Substitutions in an antibody Fv modelled against heat shock protein HslJ

The starting design is an antibody Fv, made of a heavy and a light variable domain, directed at heat shock protein HslJ from Erwiniaceae. It does not settle into any reliable position on the target, so no initial contacts can be assigned. All structures and effects on binding described here are computed, and none is measured.

Target sequence: MKRTLAVLTAAMVLGGCSSAAQHDAQASLANRNFVLTTVDGQSISAPQGMKPGINFSDEMRVTGVMCNRFFGQGTLKDNVLSVPQMASTRMMCSDPKLNQWEMAIGKMLTAGATVKLEQNTLTLTGAGHSLVYRAQ

Starting design: VH: EVQLQQSGAELARPGASVKLSCKASGYTFTDHSMQWVKQRPGQGLEWIGAINTKKGKARYIQNFKGKATLTADKSSSTAYMQLSSLASEDSAVYYCARGRGLQPNGGMDYWGQGTSVTVSS VL: DIVMTQSPASLSMAIGEKVTIRCITSTDGFGFRNWYQQKPGEPPKLLISELNTRQPGVPSRFSSSGYGTDFVFTIENMLSEDVADYYCLQASADFTTFGGGTKLEIK

Co-folded model of the target and the binder:
């Protein structure tokens, strides 16, 4: 009985495809203002001309507002957006719902939120919450 | 100490091009965008665009697409703006200004002294 | 495009009076809302970053506040050295927009 010769082939990692897919997802988000329309399945009204929203740079720097402005360097990997060192301004919000939405997006972005973008509709899902935005 | 040293005044004929420079010192050039602002005599500030000094990618407000071209040289810590097809309305002071980061979203914190461009027929 | 409306375009105030300048944007760019001072013959100078951060050396009589697309700049107890042009700014990820400016003079 002859032993089968095991040929070890060096695995060629096709990282280019993964990088290209991430670059395409970043390009689809980049430089578009997204205005919040739905929180946890309920349509929202923002007070006094405020439009809670989010924007992404071409390098995935995240900038947005619920009540306070939040910002930080994001990473988009396998459709998960994370901003682990997110900073925000600190002012007292008059609407308790805005405070709740700020807590929700803070949890989502620090832990990682699944991104779904369908043309003009952006959905962020994570940390037990769902946020739907419309491109402006 | 952050410093932005701009090139000297330019006098040009209509239809010509000029290239303005902005030499940065006192900080890591590739950590901050360089942004450019136009101010006509007696007028307000008009944002032209910004260049990501790490990646070399520029962005322009619509009115300056085709008019301004932004570049950066990492090795000399110098940003450039070329103005093409000069007309009388291009006569202004042009400022370079450092972005708070690589993108425009924080605005500008330090400014150059300005370069006067005069277009005369 | 963000349209910025800054008012008033000019303002004459006596020493010691309160100065108020207002900016309204057509939409929120989600970037910083800054205030700049420009004295004659000088480049603009950043005074206040994102409404609540005075830059080093900026006196406490200078302040700003705002909500959404509406923000204000205030000088308590105007001094003669405050004579300048003032500009608001709204930044976004892609662009930056200045207000039209306010010329502040002594009455």

Binder residues carry the prefix H: or L: for the heavy or light chain, and residues without a prefix belong to the target. Numbering runs sequentially along each chain and follows no antibody scheme. Each variant is made from, and compared with, the parent, meaning the best design up to that point.

Variant 1. L:p.Phe30His, in CDR-L1, is predicted to weaken binding. A hydrophobic phenyl ring gives way to a smaller, polar imidazole. Neither parent nor variant has a dependable placement on HslJ, so the loss cannot be traced to a contact. The starting design remains the parent.

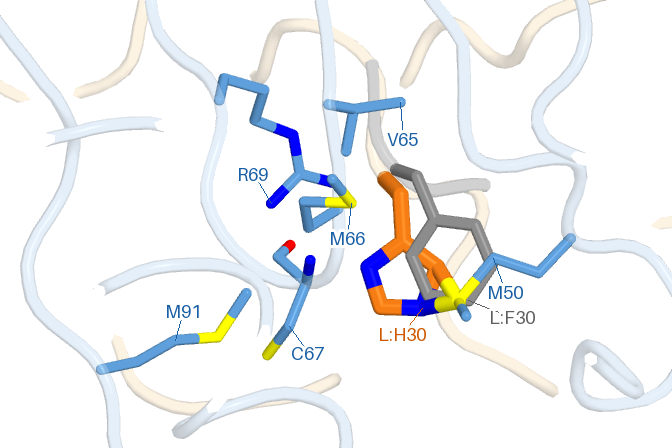
L:p.Phe30His near target Val65, Met66, Cys67 and Arg69, with the old binder superposed on the new pose and the old side chain in gray, the new one in orange and target residues in blue. Throughout, dashed lines are the polar contacts of just the one model drawn; some don't hold up in repeat predictions, and the text doesn't count them.

Variant 2. With L:p.Phe30Leu, predicted affinity falls. Leucine keeps the position hydrophobic but lacks the flat ring, and the binding mode stays unresolved. Taken with the histidine result, this suggests that neither a ring nor hydrophobicity is enough alone. L:Phe30 is retained.

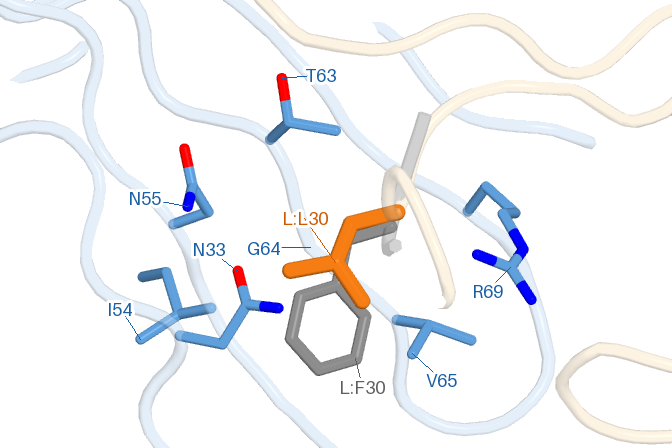
L:p.Phe30Leu with target Asn33, Ile54, Asn55, Thr63, Gly64, Val65 and Arg69.

Variant 3. L:p.Asp28Thr, also in CDR-L1, is predicted to weaken binding. The substitution replaces a negative charge with a neutral, branched side chain. The charge may be useful, but with both complexes uncertain no partner for it can be named. The aspartate stays.

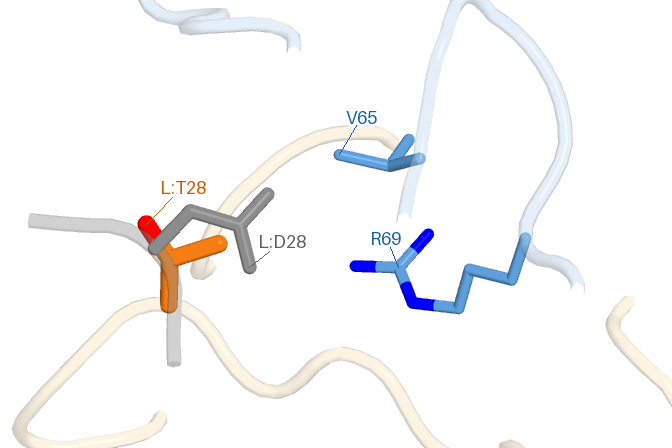
L:p.Asp28Thr with target Val65 and Arg69.

Variant 4. Predicted affinity falls with L:p.Ala93Arg, which puts a long, positively charged side chain in place of a methyl group in CDR-L3. The Fv still finds no definite site, so the costs of bulk and charge cannot be separated. The substitution is dropped.

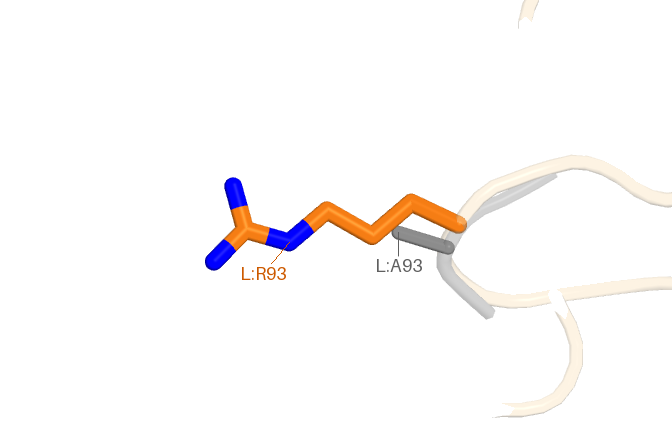
L:p.Ala93Arg, with the old binder superposed on the new pose and no target residue near enough to draw.

Variant 5. L:p.Arg33Asn, in CDR-L1, is predicted to weaken binding. Asparagine is still polar but has neither the reach nor the positive charge of arginine. There are no trustworthy contacts before or after to explain the result, and the parent is unchanged.

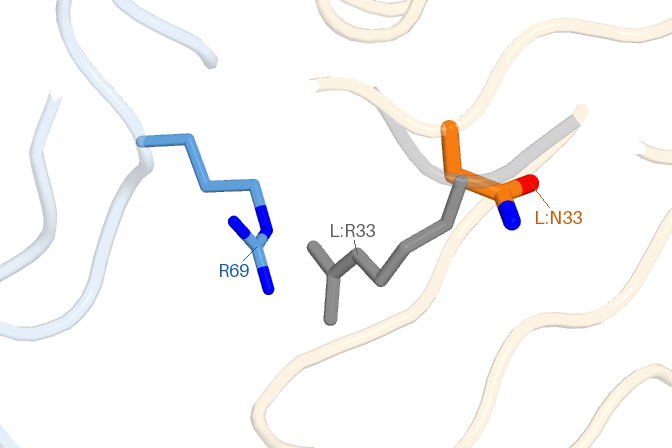
L:p.Arg33Asn with target Arg69.

Variant 6. L:p.Arg33Asp reverses the charge at the same position, and predicted affinity falls. The placement is again uncertain. Since a neutral and an acidic replacement both do worse, the loss may come from removing arginine more than from what replaces it. L:Arg33 is kept.

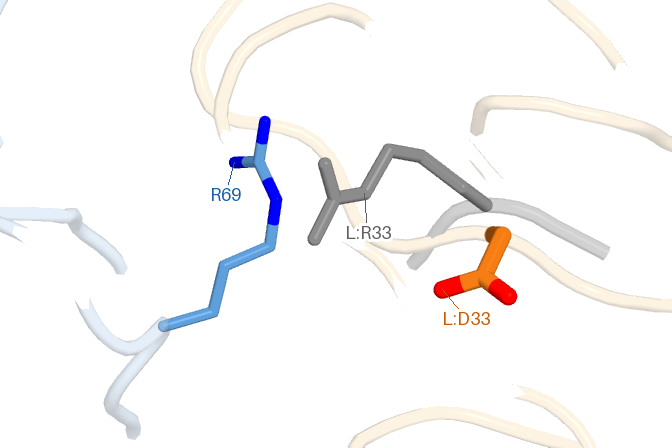
L:p.Arg33Asp with target Arg69.

Variant 7. The CDR-L1 substitution L:p.Phe32Met is predicted to weaken binding. A rigid aromatic ring becomes a flexible hydrophobic chain. Neither design docks convincingly, leaving the cause open, and methionine is not adopted.

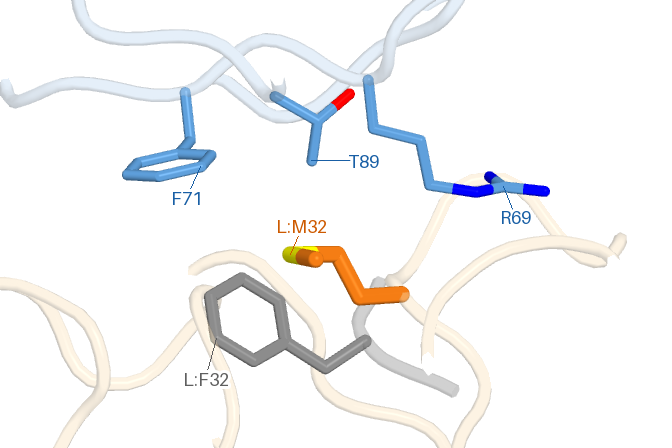
L:p.Phe32Met with target Arg69, Phe71 and Thr89.

Variant 8. For L:p.Phe32His, predicted affinity falls. Histidine keeps a ring but adds polarity, and the complex remains ill defined. As at L:Phe30, phenylalanine outperforms both a polar ring and a nonaromatic hydrophobe, so it stays.

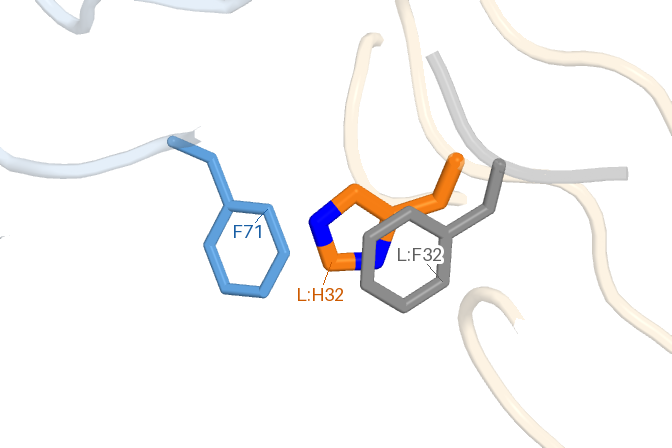
L:p.Phe32His with target Phe71.

Variant 9. L:p.Gly31Ile is predicted to weaken binding. A bulky, branched residue between the two CDR-L1 phenylalanines could restrict backbone shapes that glycine allows, although there is no settled interface against which to check this. The starting design is still the parent.

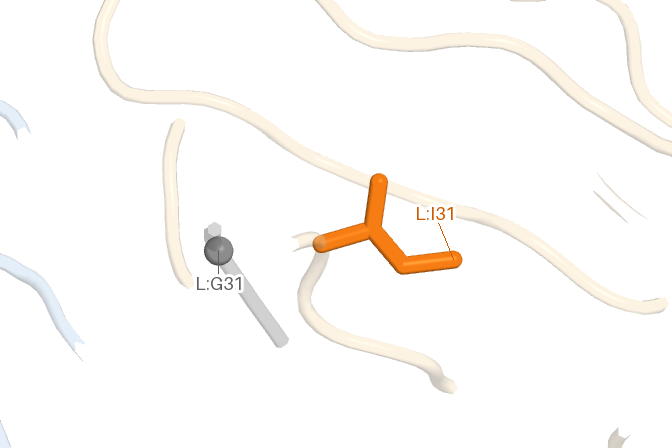
L:p.Gly31Ile, with the old binder superposed on the new pose and no target residue near enough to draw.

Variant 10. H:p.Gln103Phe, in CDR-H3, is predicted to strengthen binding greatly. With glutamine the Fv has no defined site, whereas with phenylalanine it takes up a clear position, the new ring lying against Glu59 and Arg61. Both target residues are charged, but their aliphatic stems and the flat guanidinium group of arginine offer surfaces that can suit an aromatic ring. This fit plausibly helps anchor the Fv. The variant becomes the parent.

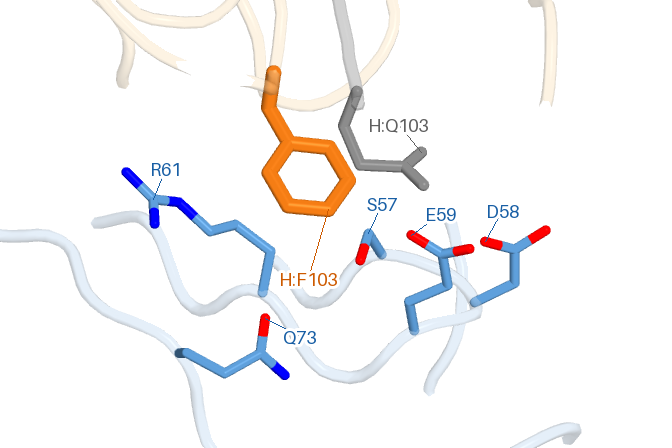
H:p.Gln103Phe with target Ser57, Asp58, Glu59, Arg61 and Gln73.

Variant 11. With L:p.Phe30Trp, predicted affinity falls sharply. In the parent, L:Phe30 nestles among Asn33, Gly53, Ile54, Asn55, Thr63, Gly64 and Val65, mostly strand residues whose glycines leave room for a ring. With tryptophan the defined binding mode is lost, perhaps because indole is too large for the space. The earlier histidine and leucine results, though obtained on the starting design, also fit a site matched to the size and character of a phenyl ring. L:Phe30 is retained.

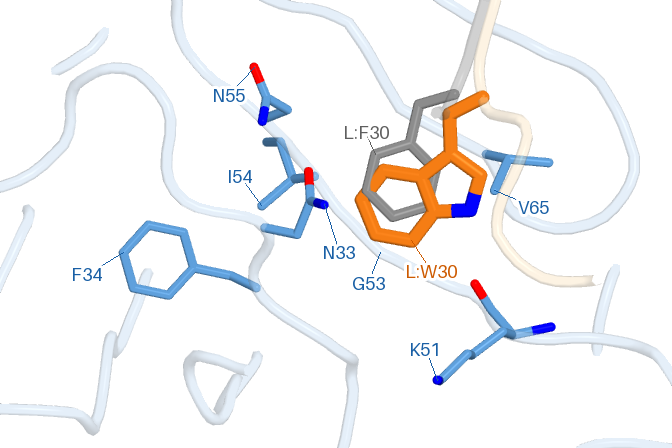
L:p.Phe30Trp with target Asn33, Phe34, Lys51, Gly53, Ile54, Asn55 and Val65.

Variant 12. H:p.Phe103Ile is predicted to weaken binding greatly. The parent's ring rests against Glu59 and Arg61, but with isoleucine the Fv can no longer be placed reliably. Polar glutamine and hydrophobic isoleucine both leave the complex unresolved, which suggests that a flat aromatic face matters more here than hydrophobicity. The parent stands.

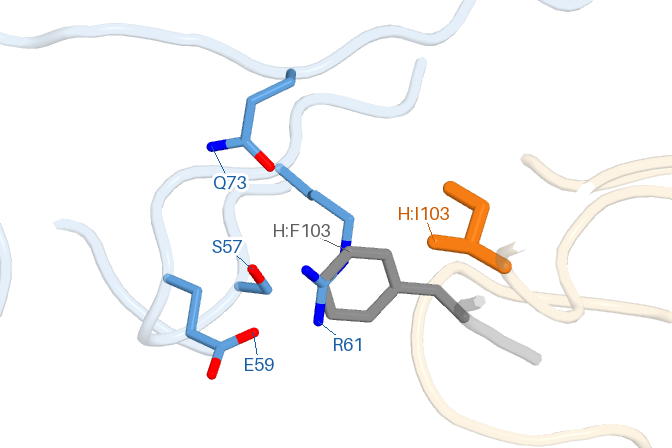
H:p.Phe103Ile with target Ser57, Glu59, Arg61 and Gln73.

Variant 13. Predicted affinity falls steeply with L:p.Gly31Glu. The parent's glycine makes a backbone hydrogen bond to Arg69. Glutamate might seem a natural partner for that arginine, yet the variant has no stable placement. Since isoleucine also does worse, the position probably needs the small size or backbone freedom of glycine, which is kept.

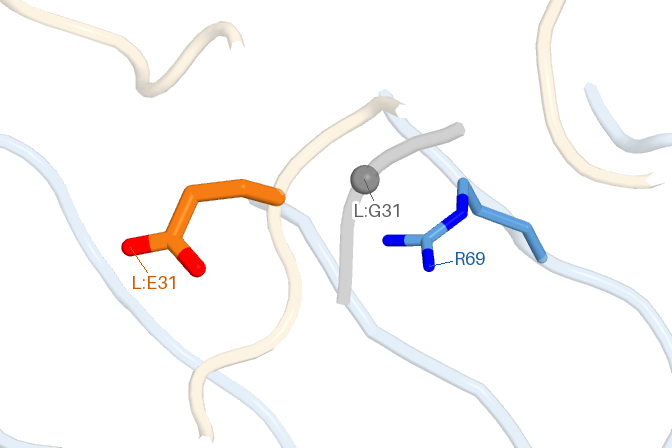
L:p.Gly31Glu with target Arg69.

Variant 14. L:p.Arg33Tyr is predicted to weaken binding by a large margin. In the parent, L:Arg33 lies against Arg69, bringing two positive charges close together. Tyrosine removes that apparent repulsion, but the binding mode dissolves. Arginines can stack despite their charge, and L:Arg33 may also support its own loop. Either would fit the losses with asparagine and aspartate, though the contacts do not settle the matter. The arginine stays.

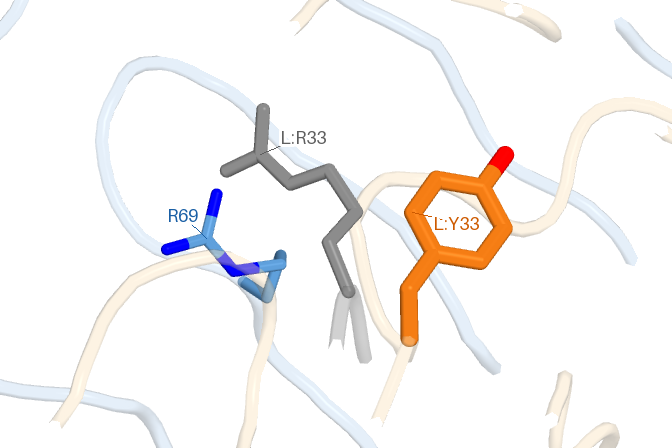
L:p.Arg33Tyr with target Arg69.

Variant 15. With H:p.Asn52His, in CDR-H2, predicted affinity falls. Asparagine only grazes Glu59, and histidine holds no persistent contact with the target. So slight a contact hardly explains the loss, and the larger ring may instead disturb the loop. The substitution is not carried forward.

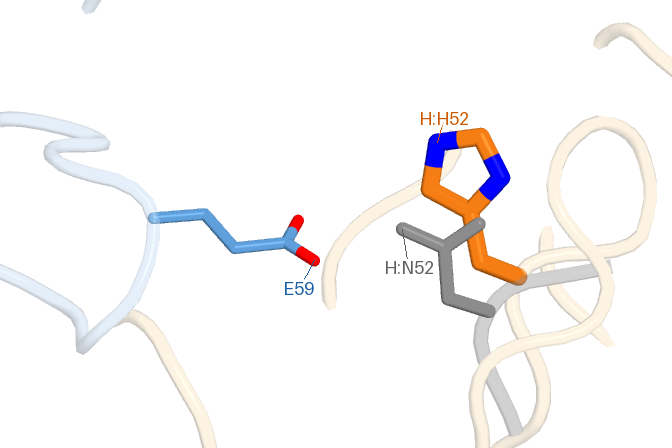
H:p.Asn52His with target Glu59.

Variant 16. H:p.Phe103Tyr is predicted to strengthen binding. Phenylalanine touches Glu59 and Arg61, while tyrosine keeps the contact with Arg61 and gives up that with Glu59. Tyrosine preserves the aromatic face that glutamine and isoleucine lack, and its hydroxyl may better suit these polar surroundings. No new hydrogen bond appears at this residue, however, so the contacts do not account for the gain. This variant becomes the parent.

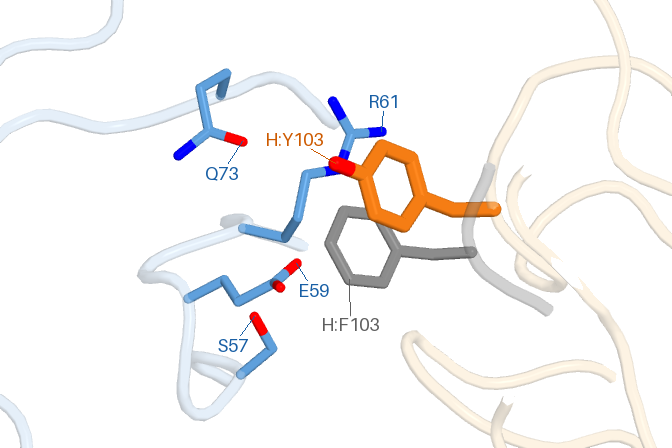
H:p.Phe103Tyr with target Ser57, Glu59, Arg61 and Gln73.

Variant 17. With H:p.Asn105Trp, in CDR-H3, predicted affinity rises markedly. Asparagine only rests against Thr63. Tryptophan forms a hydrogen bond to that residue and spreads over Arg69, Phe70, Phe71, Ala87 and Ser88, so the gain likely comes from covering a broad strand surface while keeping a polar link. The surrounding interface also shifts. H:Tyr103 and L:Ala93 gain contact with Phe71 as L:Phe32 loses it, and L:Glu50 no longer presses against Arg69, though the two are paired by charge. H:Lys57 loses its salt bridge with Asp58, and H:Arg59 comes near the similarly charged Arg61. The substitution is kept despite these apparent costs.

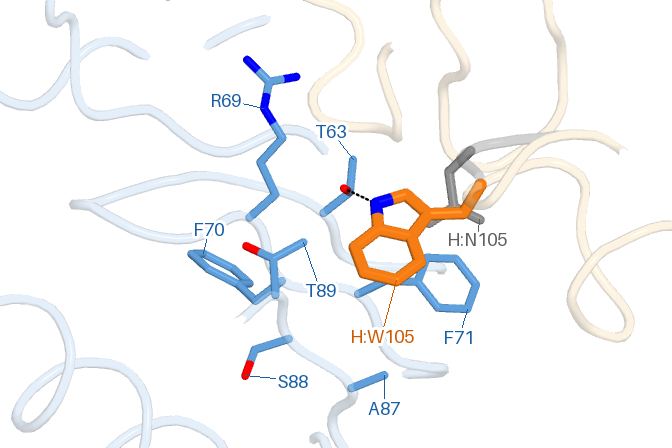
H:p.Asn105Trp with target Thr63, Arg69, Phe70, Phe71, Ala87, Ser88 and Thr89.

The best design overall is variant 17, which differs from the start by H:p.Gln103Tyr + H:p.Asn105Trp. It is predicted to bind far more strongly than the starting design, and its modelled interface is well defined.

Final design: VH: EVQLQQSGAELARPGASVKLSCKASGYTFTDHSMQWVKQRPGQGLEWIGAINTKKGKARYIQNFKGKATLTADKSSSTAYMQLSSLASEDSAVYYCARGRGLYPWGGMDYWGQGTSVTVSS VL: DIVMTQSPASLSMAIGEKVTIRCITSTDGFGFRNWYQQKPGEPPKLLISELNTRQPGVPSRFSSSGYGTDFVFTIENMLSEDVADYYCLQASADFTTFGGGTKLEIK

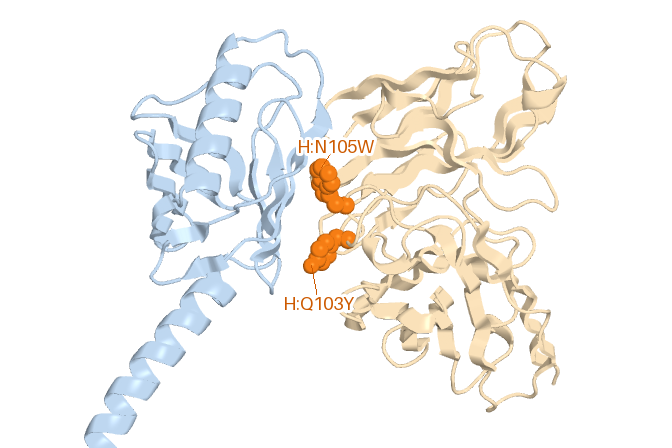
The whole final complex, with the target in pale blue, the binder in pale orange and the side chains that differ from the start as orange spheres.

Against HslJ, the predictions favor aromatic side chains laid over the target's strands. Position H:103 needs an aromatic ring beside Arg61, with tyrosine preferred to phenylalanine and both well ahead of glutamine or isoleucine. At H:105, tryptophan is favored for reaching from Thr63 across Phe70 and Phe71 to Ser88. L:Phe30 covers the patch around Gly53 and Gly64, makes a backbone hydrogen bond to Thr63, and does better than any replacement tried.

Polar contacts surround these rings in the final model. Arg69 forms salt bridges with L:Asp28 and L:Glu50 and a backbone hydrogen bond with L:Gly31, while Asn33 is hydrogen bonded to L:Thr27 and L:Asp28. The acidic loop is met by basic residues, with H:Lys57 pairing with Glu59 and H:Arg59 with both Asp58 and Glu59. L:Asp94 pairs with Arg61 despite lying near Asp58. Of these binder positions only L:28 and L:31 are varied, so the value of the others is inferred from the model.

The predictions also favor keeping the acidic L:Asp28, the aromatic L:Phe32 beside Thr89, and the small L:Ala93 and H:Asn52. They argue against adding a side chain at L:Gly31, and against replacing L:Arg33 merely because it sits next to another positive charge.